Fitting a nanobody to a bacterial MPN domain-containing protein

A surface that mixes exposed hydrocarbon with charged groups poses a double problem: a binder must shield the greasy parts from water without stranding the charges. The site studied here, on a bacterial MPN domain-containing protein, was such a surface, with prolines, leucines and aromatic rings lying among arginines and glutamates. The binder was a 120-residue nanobody.

Target sequence: MEISGDLLNRIKIHGEETYNEECCGALFGNYSDESRSILDILEFENEKEESRQNRFLITPAQYRSAEKLAKERNLELLGFYHSHPDHPAQPSQFDIDHALPWFIYIIVSINKGEANNLTSWILKEDRSEFDNQKMKVINSEEKTSVLKSEIIF

Starting nanobody: QVQLQESGGGLVQPGGSLRLSCAASGSGILIVLMGWYRQAPGKQREQVATIVGPDTTEYADSVKGRFTISRDNAKNTVYLQMNSLKPEDTAVYYCNAYYFQGGGPPQESWGQGTQVTVSS

Predicted structure:
């Protein structure tokens, strides 16, 4: 998976600003040769009509909105992200039970209001476990040919 | 291509019940989201009830407490239990699904619709 430092920073800020609650959002980009390049995100918000508390659950309305926005932007919906306030950047059993196969799941750990680390995952098709996805960080200031299993902030 | 087959529509008296079914058929499919929309004559198609993943549901306000969506993952089938039916529930009910098939991104499919008529 590829993602820019700028997008990682946006996810970081969203998680820090939402602390001490979970934030979430959608990941958009290109899918080619079984590889995902993240090019944009959509931050989900807690809206009154949904009565949603900043949860990692993706509602039907959020899923449809994300698919519509991906088409409008000429991108594909590639996955989702959410934060773990005061918990590790690892999939919980709740994450395993509710995740959708094929999609990337980015998890950012926010320790006492500050982003600590970020990981990415894909649920196996049989839903048995999440597989850790290595990340290639793209930015103009660093040589980023190295794949990383996590991002340290 | 996934095919969606609706069944269970018909004519019922006010206060009655119906159960709609929608079965998704196709090779190697994995359902992301399935649900029901309806369209009354001269009106826009509206969401009735949908489900994402195993149990994350959403209902239109007009049907909360009367309609229940459920799914059978082994059969790639969703059901809509419609209780306490009213004349304003009269519409064509369409099944909708977002599904994964093969190595590509999810795709969308619609059923042909089934008529529900609640006559007073």
């Amino acid at each position: 998976m590829e993602i820019s430092g700028d997008l990682l920073n946006r996810i970081k800020i969203h998680g820090e600003e939402t602390y001490n609650e979970e934030c979430c959002g959608a990941l958009f980009g290109n899918y080619s040769d079984e590889s995902r390049s993240i090019l944009d995100i959509l931050e989900f918000e807690n809206e009154k009509e949904e009565s949603r508390q900043n949860r990692f659950l993706i509602t039907p309305a959020q899923y449809r909105s994300a698919e519509k926005l991906a088409k409008e932007r000429n991108l594909e919906l590639l996955g989702f992200y959410h934060s773990h306030p005061d918990h590790p950047a690892q999939p919980s059993q709740f994450d395993i039970d509710h995740a959708l196969p094929w999609f990337i799941y980015i998890i950012v750990s926010i320790n006492k209001g500050e982003a600590n680390n970020l990981t990415s995952w894909i649920l196996k098709e049989d839903r048995s476990e999440f597989d850790n996805q290595k990340m290639k960080v793209i930015n103009s200031e660093e040589k980023t040919s190295v794949l990383k299993s996590e991002i340290i902030f | 291509q996934v095919q969606l087959q609706e069944s269970g529509g018909g004519l019922v008296q006010p206060g009655g019940s119906l159960r709609l079914s929608c079965a998704a058929s196709g090779s190697g499919i994995l359902i992301v989201l399935m649900g029901w929309y309806r369209q009354a004559p001269g009106k826009q198609r509206e969401q009735v009830a949908t489900i994402v993943g195993p149990d994350t549901t959403e209902y239109a306000d007009s049907v909360k407490g009367r309609f229940t969506i459920s799914r059978d993952n082994a059969k790639n089938t969703v059901y809509l239990q419609m209780n306490s039916l009213k004349p304003e529930d009269t519409a064509v009910y369409y099944c909708n699904a977002y599904y994964f098939q093969g190595g590509g991104p999810p795709q969308e499919s619609w059923g042909q619709g089934t008529q529900v008529t609640v006559s007073s």

Residues are numbered sequentially along each chain, without an antibody numbering scheme. All structures and changes in binding described here were computed, and none was measured. Each mutant was built from the working design, meaning the best nanobody so far, and compared with it.

The L30F mutant changed a leucine in CDR1, the first binding loop, that rested against Pro101 of the target. The predicted consequence was stronger binding, and the mutant became the working design. Phe30 met the same proline. Aromatic rings often stack well on proline, but with no new partner the contacts alone did not explain the gain.

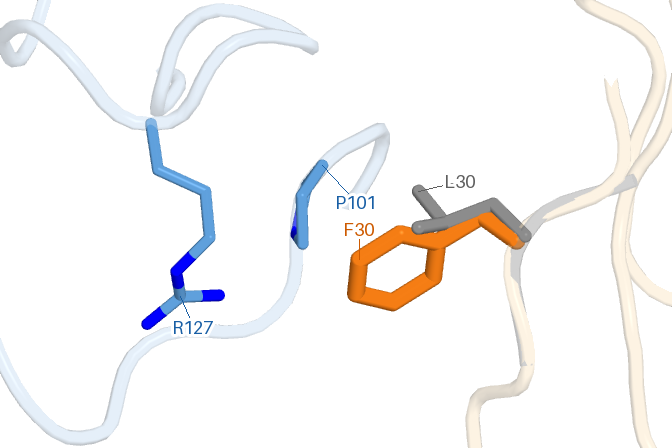
L30F near target Pro101 and Arg127, with the old side chain gray, the new one orange and target residues blue. Throughout, dashed lines are the polar contacts of just the one model drawn; the discussion ignores those that don't recur across predictions.

Y98F removed the hydroxyl from a CDR3 tyrosine lying against target Tyr63 and Glu67. Predicted affinity matched that of the working design, so Tyr98 stayed. Phenylalanine kept both partners and also reached target Arg64, suggesting that the hydroxyl contributed little.

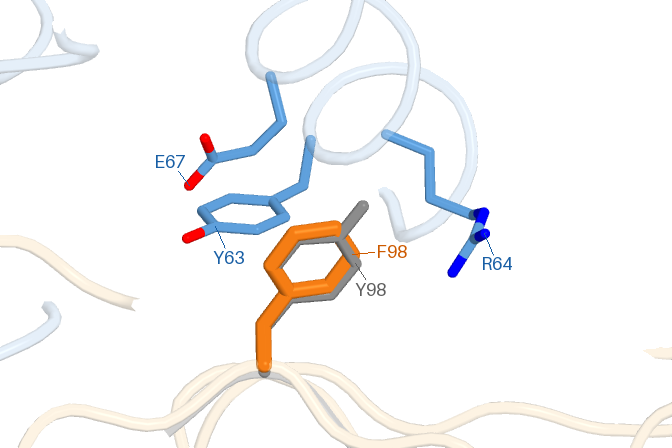
Y98F with target Tyr63, Arg64 and Glu67.

V52L lengthened a CDR2 valine that touched target Pro60 and Leu100. In the model this looked like an improvement, and it was carried forward. Leu52 added target Ile58 and Tyr63 to those partners. Binder Pro54 also met target Arg127, although binder Leu33 and Thr50 lost contact with target Arg64 and Pro60, respectively. The extra carbon probably let the side chain fill this hydrophobic patch more completely.

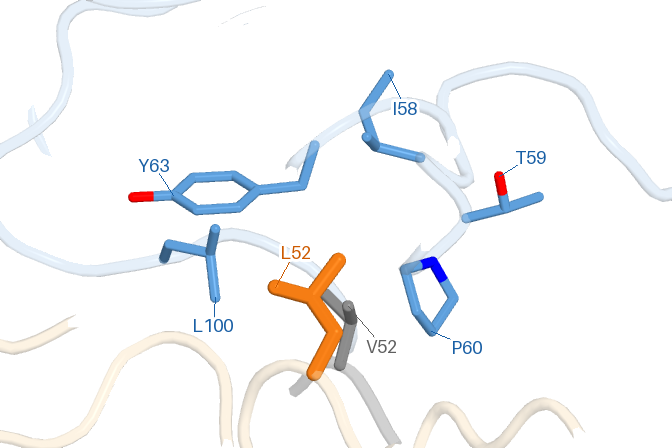
V52L among target Ile58, Pro60, Tyr63 and Leu100.

V32I/L33V altered neighbors in CDR1. Val32 had touched target Tyr63, Leu100 and Phe103, and Leu33 target Pro60 and Tyr63. The pair was predicted to weaken binding and was discarded. Both new residues kept the old partners, but binder Leu52 lost target Leu100 and binder Pro54 lost target Arg127. Reshaping CDR1 may have disturbed the seating of CDR2, though neither change could be blamed individually.

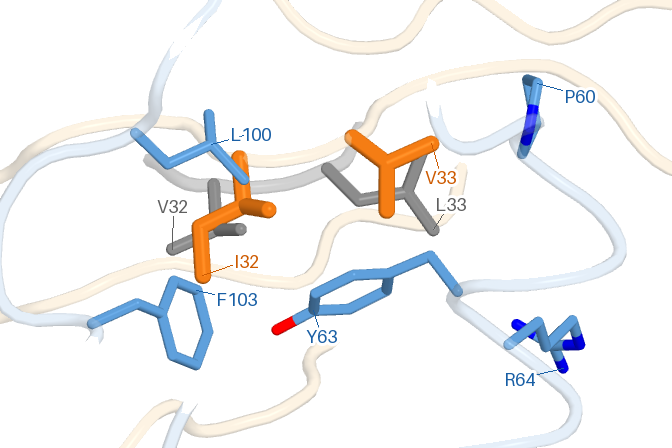
V32I/L33V with target Pro60, Tyr63, Leu100 and Phe103.

F100V/G104L made two changes in CDR3, where Phe100 lay against target Pro101 and Trp102 and Gly104 only grazed target Tyr31 and Trp102. Computed affinity increased, and both changes entered the working design. Val100 retained the tryptophan contact, Leu104 merely brushed that ring, and binder Phe30 now reached it too. A smaller residue at 100 may have made room for Phe30, or replacing glycine may have steadied the loop. The double mutant could not separate these possibilities.

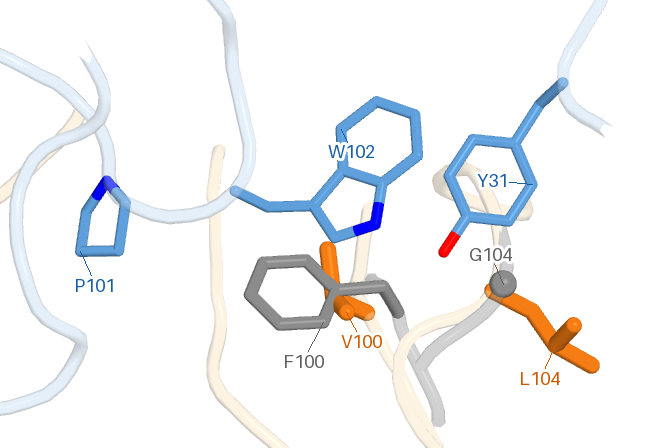
F100V/G104L beside target Tyr31, Pro101 and Trp102.

L104W put a large indole in place of the leucine that skimmed target Trp102. By prediction this was a step backward, and Leu104 stayed. Trp104 contacted target Tyr31, Leu78, Trp102 and Phe103 and hydrogen-bonded to target Glu76. However, the backbone of binder Gly103 lost its hydrogen bonds to target Tyr31 and Trp102, and binder Pro105 parted from that tyrosine. The new contacts apparently did not repay the disturbance to the loop.

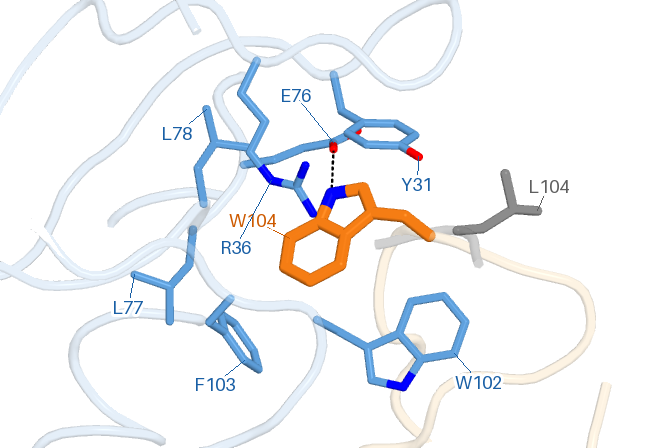
L104W with target Tyr31, Glu76, Leu78, Trp102 and Phe103.

L104A trimmed the same lightly engaged leucine to a methyl group. Predicted binding was preserved, and the working design was unchanged. Alanine also just brushed target Trp102, so the rest of the leucine side chain probably supplied little.

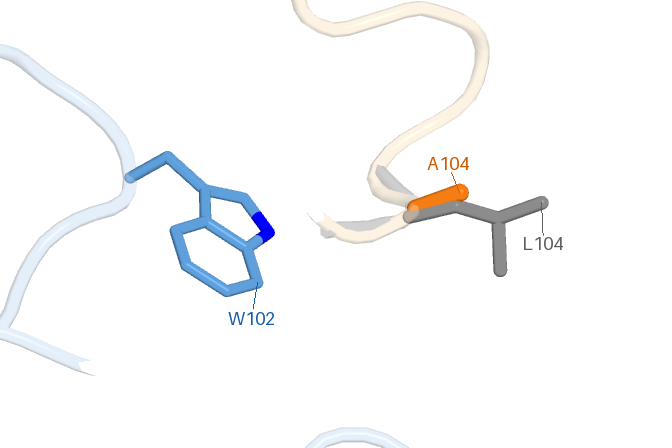
L104A beside target Trp102.

P105Y replaced a CDR3 proline nestled against target Tyr31, Glu76 and Trp102. Modelled affinity decreased, and the proline was retained. Binder Tyr105 hydrogen-bonded to target Glu67 and the backbone of target Leu77, but no longer touched Tyr31. Meanwhile target Arg64 lost its contact with binder Tyr37, its hydrogen bond to Asn96 and its salt bridge to Glu108, turning instead to binder Leu33 and Glu58. Losing the proline's constraint may have reshaped CDR3 and unsettled this polar network.

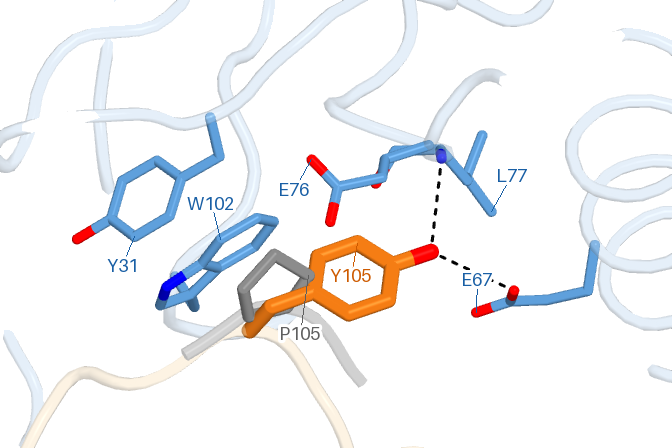
P105Y with target Tyr31, Glu67, Glu76, Leu77 and Trp102.

L52Y introduced an aromatic ring where leucine sat among target Ile58, Pro60, Tyr63 and Leu100. The mutant looked poorer in the prediction and was set aside. Tyrosine reached the same residues, but binder Phe30 shifted from target Trp102 toward Leu100, and binder Pro54 and Thr56 lost target Arg127 and Leu57, respectively. The ring was probably too bulky to fit without displacing its neighbors.

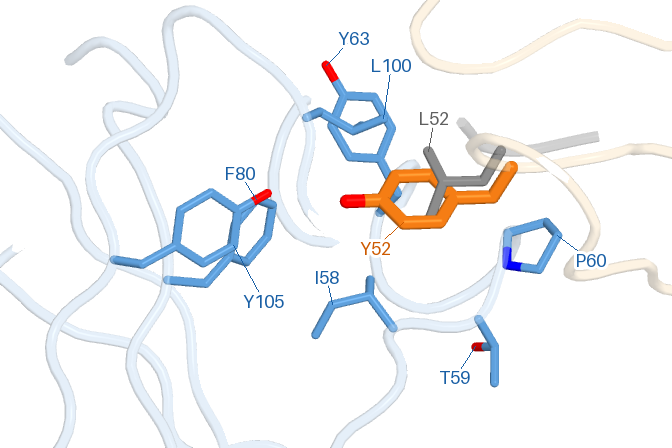
L52Y among target Ile58, Pro60, Tyr63 and Leu100.

N96Y changed the asparagine at the base of CDR3 that hydrogen-bonded to target Arg64. The predicted consequence was much weaker binding, and Asn96 was kept. Tyr96 found no stable partner. The arginine also left binder Tyr37, a framework residue, for binder Thr50 and Glu58, and binder Phe30 lost target Trp102. A small amide evidently suited the arginine's position better than a large ring, and the substitute polar bonds did not appear to compensate.

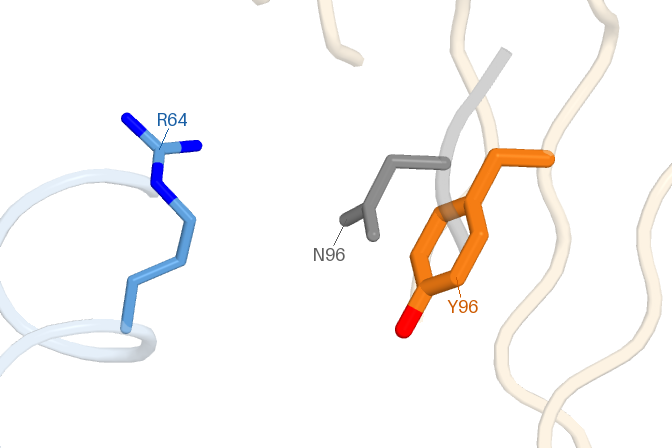
N96Y near target Arg64.

F30L/T56I restored the original leucine in CDR1 and made CDR2 more hydrophobic. Phe30 had been touching target Pro101, Trp102 and Glu125, and Thr56 target Leu57. Predicted affinity was about level with the working design, and neither change was adopted. Leu30 gave up Trp102, Ile56 added target His98, and binder Val32 reached target Pro101. A loss and a gain may have cancelled, or both changes may have mattered little in this background.

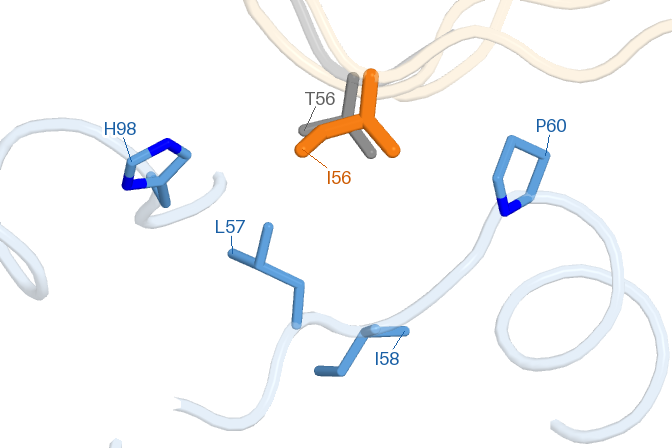
The T56I change of F30L/T56I, with target Leu57, Ile58, Pro60 and His98.

F30M exchanged that phenylalanine, with its contacts to target Pro101, Trp102 and Glu125, for a flexible chain. The prediction showed no clear difference, so Phe30 remained. Methionine held Pro101 and Glu125 but missed Trp102, while binder Val32 again reached Pro101. At this stage, position 30 seemed able to cover the proline without an aromatic ring.

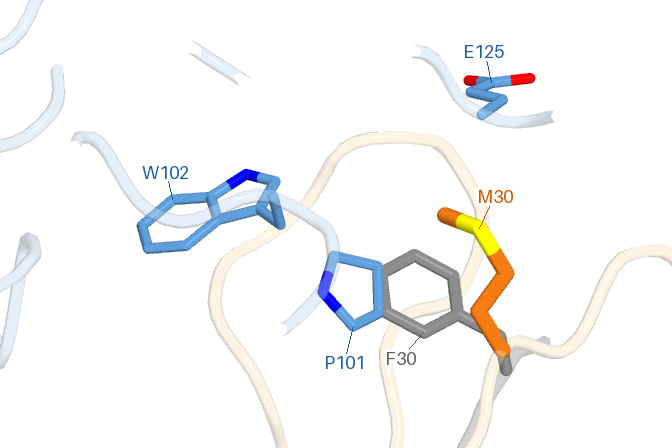
F30M with target Pro101, Trp102 and Glu125.

L52E/L104Q made two leucines polar, one surrounded by target Ile58, Pro60, Tyr63 and Leu100, the other at the edge of target Trp102. Predicted binding weakened greatly, and the mutant was dropped. The complex could not be modelled reliably, so no new contacts could be assigned. Burying a carboxylate in the hydrophobic patch was the likelier cause, since position 104 had tolerated alanine, but neither change was tested alone.

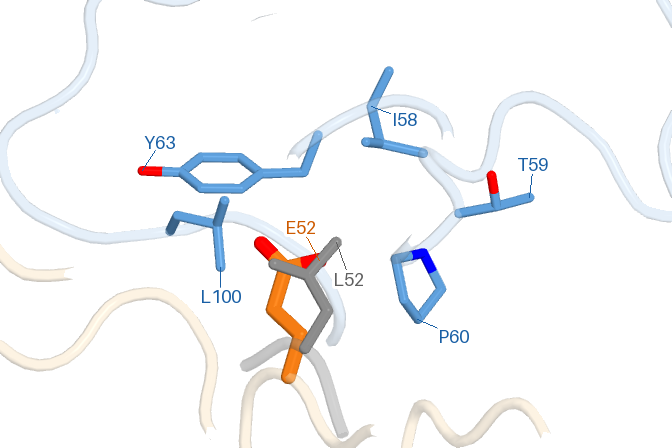
The L52E change of L52E/L104Q, laid onto the earlier design's pose beside target Ile58, Pro60, Tyr63 and Leu100.

L52P placed a proline at the same leucine's position in the hydrophobic patch. Computed affinity fell far below that of the working design, which kept Leu52. The nanobody shifted on the target, leaving Pro52 in only glancing contact with target Leu57 and Ile58. Binder Phe30 lost target Pro101 and Trp102, and binder Val32 lost target Tyr63. Proline, being short and lacking a backbone NH, probably both underfilled the patch and distorted CDR2.

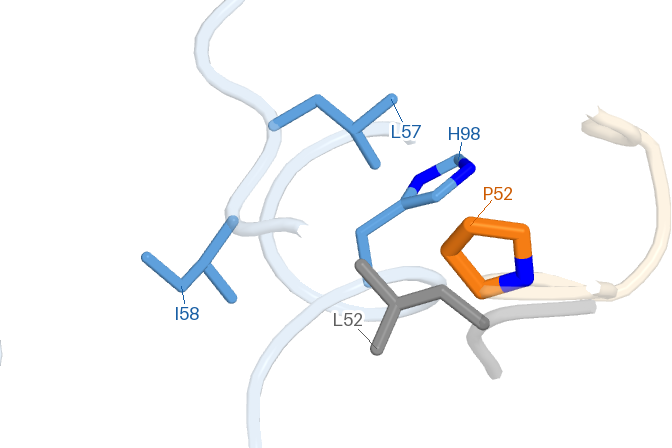
L52P near target Leu57, Ile58 and His98, with the old binder laid onto the new pose.

L104F offered another aromatic replacement for the leucine at the edge of target Trp102. In the model it looked like an even trade, and it was not adopted. Phe104 contacted target Tyr31, Leu78, Trp102 and Phe103, while binder Gly103 lost its backbone hydrogen bonds and binder Tyr37 its hydrogen bond to target Arg64. Unlike tryptophan, phenylalanine left binder Pro105 against target Tyr31. The smaller ring may have disturbed the loop just little enough for its new contacts to cover the cost.

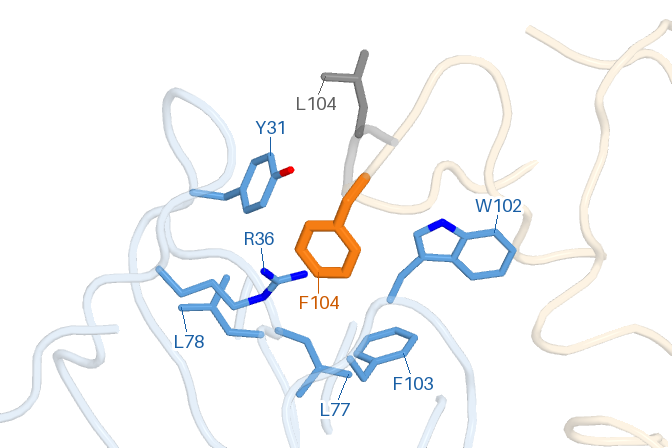
L104F with target Tyr31, Leu78, Trp102 and Phe103.

L33I/V100Y changed the CDR1 leucine touching target Pro60 and Tyr63 and the CDR3 valine touching target Trp102. The pair was predicted to weaken binding sharply and was rejected. Ile33 added target Arg64, and Tyr100 kept Trp102 while hydrogen-bonding to the backbone of target Pro101, but binder Phe30 lost Trp102. These modest differences did not explain so large a decline. Crowding at 100 and branching near the backbone at 33 were both plausible, unseparated causes.

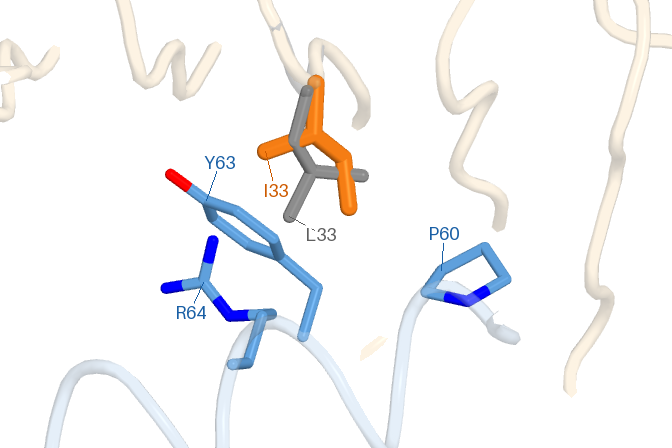
The L33I change of L33I/V100Y, with target Pro60, Tyr63 and Arg64.

P106A replaced a CDR3 proline lying against target Trp102 and Phe103. Predicted affinity was comparable to that of the working design, and Pro106 stayed. Alanine left those rings and only skirted target Tyr63 and Glu67, which suggested that this proline's contacts were dispensable.

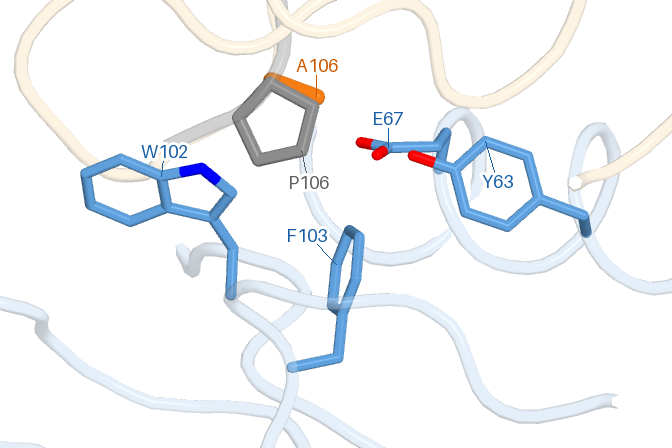
P106A with target Tyr63, Glu67, Trp102 and Phe103.

T57W enlarged a CDR2 threonine that scarcely reached target Pro60. The model rated it neither a gain nor a loss, and Thr57 was retained. Tryptophan made no closer approach, and binder Phe30 lost target Trp102. The added bulk probably lay outside the interface.

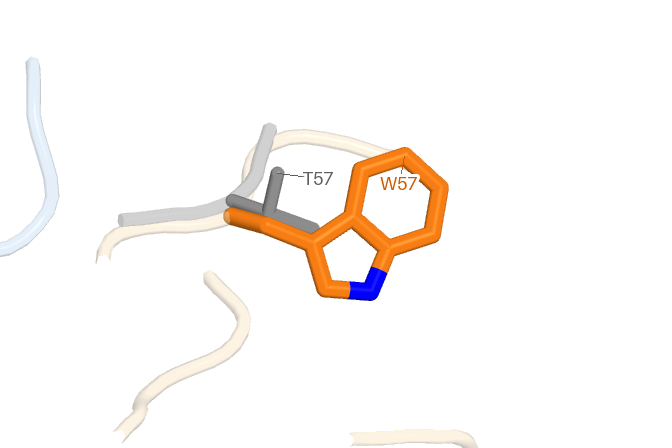
T57W, with no target residue close enough to be drawn.

The best design overall was L30F/V52L/F100V/G104L. It was predicted to bind far better than the starting nanobody, and its interface was modelled with confidence.

Final nanobody: QVQLQESGGGLVQPGGSLRLSCAASGSGIFIVLMGWYRQAPGKQREQVATILGPDTTEYADSVKGRFTISRDNAKNTVYLQMNSLKPEDTAVYYCNAYYVQGGLPPQESWGQGTQVTVSS

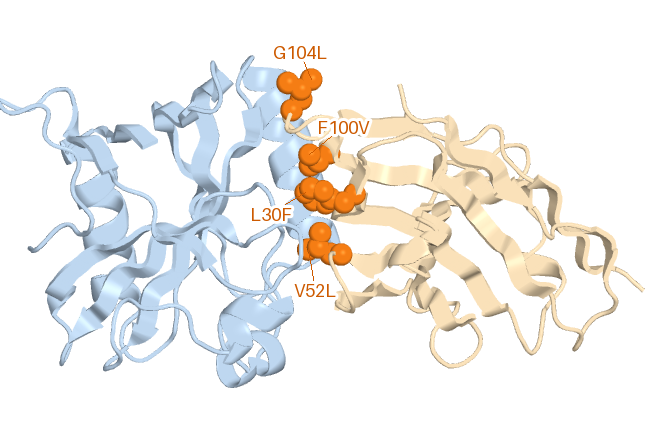
The final complex, with the target pale blue, the binder pale orange and side chains that differ from the start as orange spheres.

For this target, the predictions favored closely fitted hydrophobic side chains beside a preserved polar network. Binder position 52 was best served by leucine against target Ile58, Pro60, Tyr63 and Leu100, with Val32 and Leu33 alongside. A sizeable nonpolar residue at 30, phenylalanine or methionine, covered target Pro101, and an aromatic ring at 98 lay against target Tyr63 and Glu67. Around target Trp102, the favored arrangement had binder Val100, the hydrogen-bonding backbone of Gly103, and Pro105. Target Arg64 was best accommodated by the small amide of binder Asn96, together with Tyr37 and Glu108.

Binder positions 57 and 106 tolerated the changes tried, and 104 accepted alanine, leucine or phenylalanine. The predictions argued against tyrosine at 52, 96 or 105, proline at 52 and tryptophan at 104. Less certainly, because these came in pairs, they also disfavored charge at 52, a return to a ring at 100, and valine or isoleucine at 33. Added contacts were no guarantee of better predicted binding, especially when they displaced existing ones.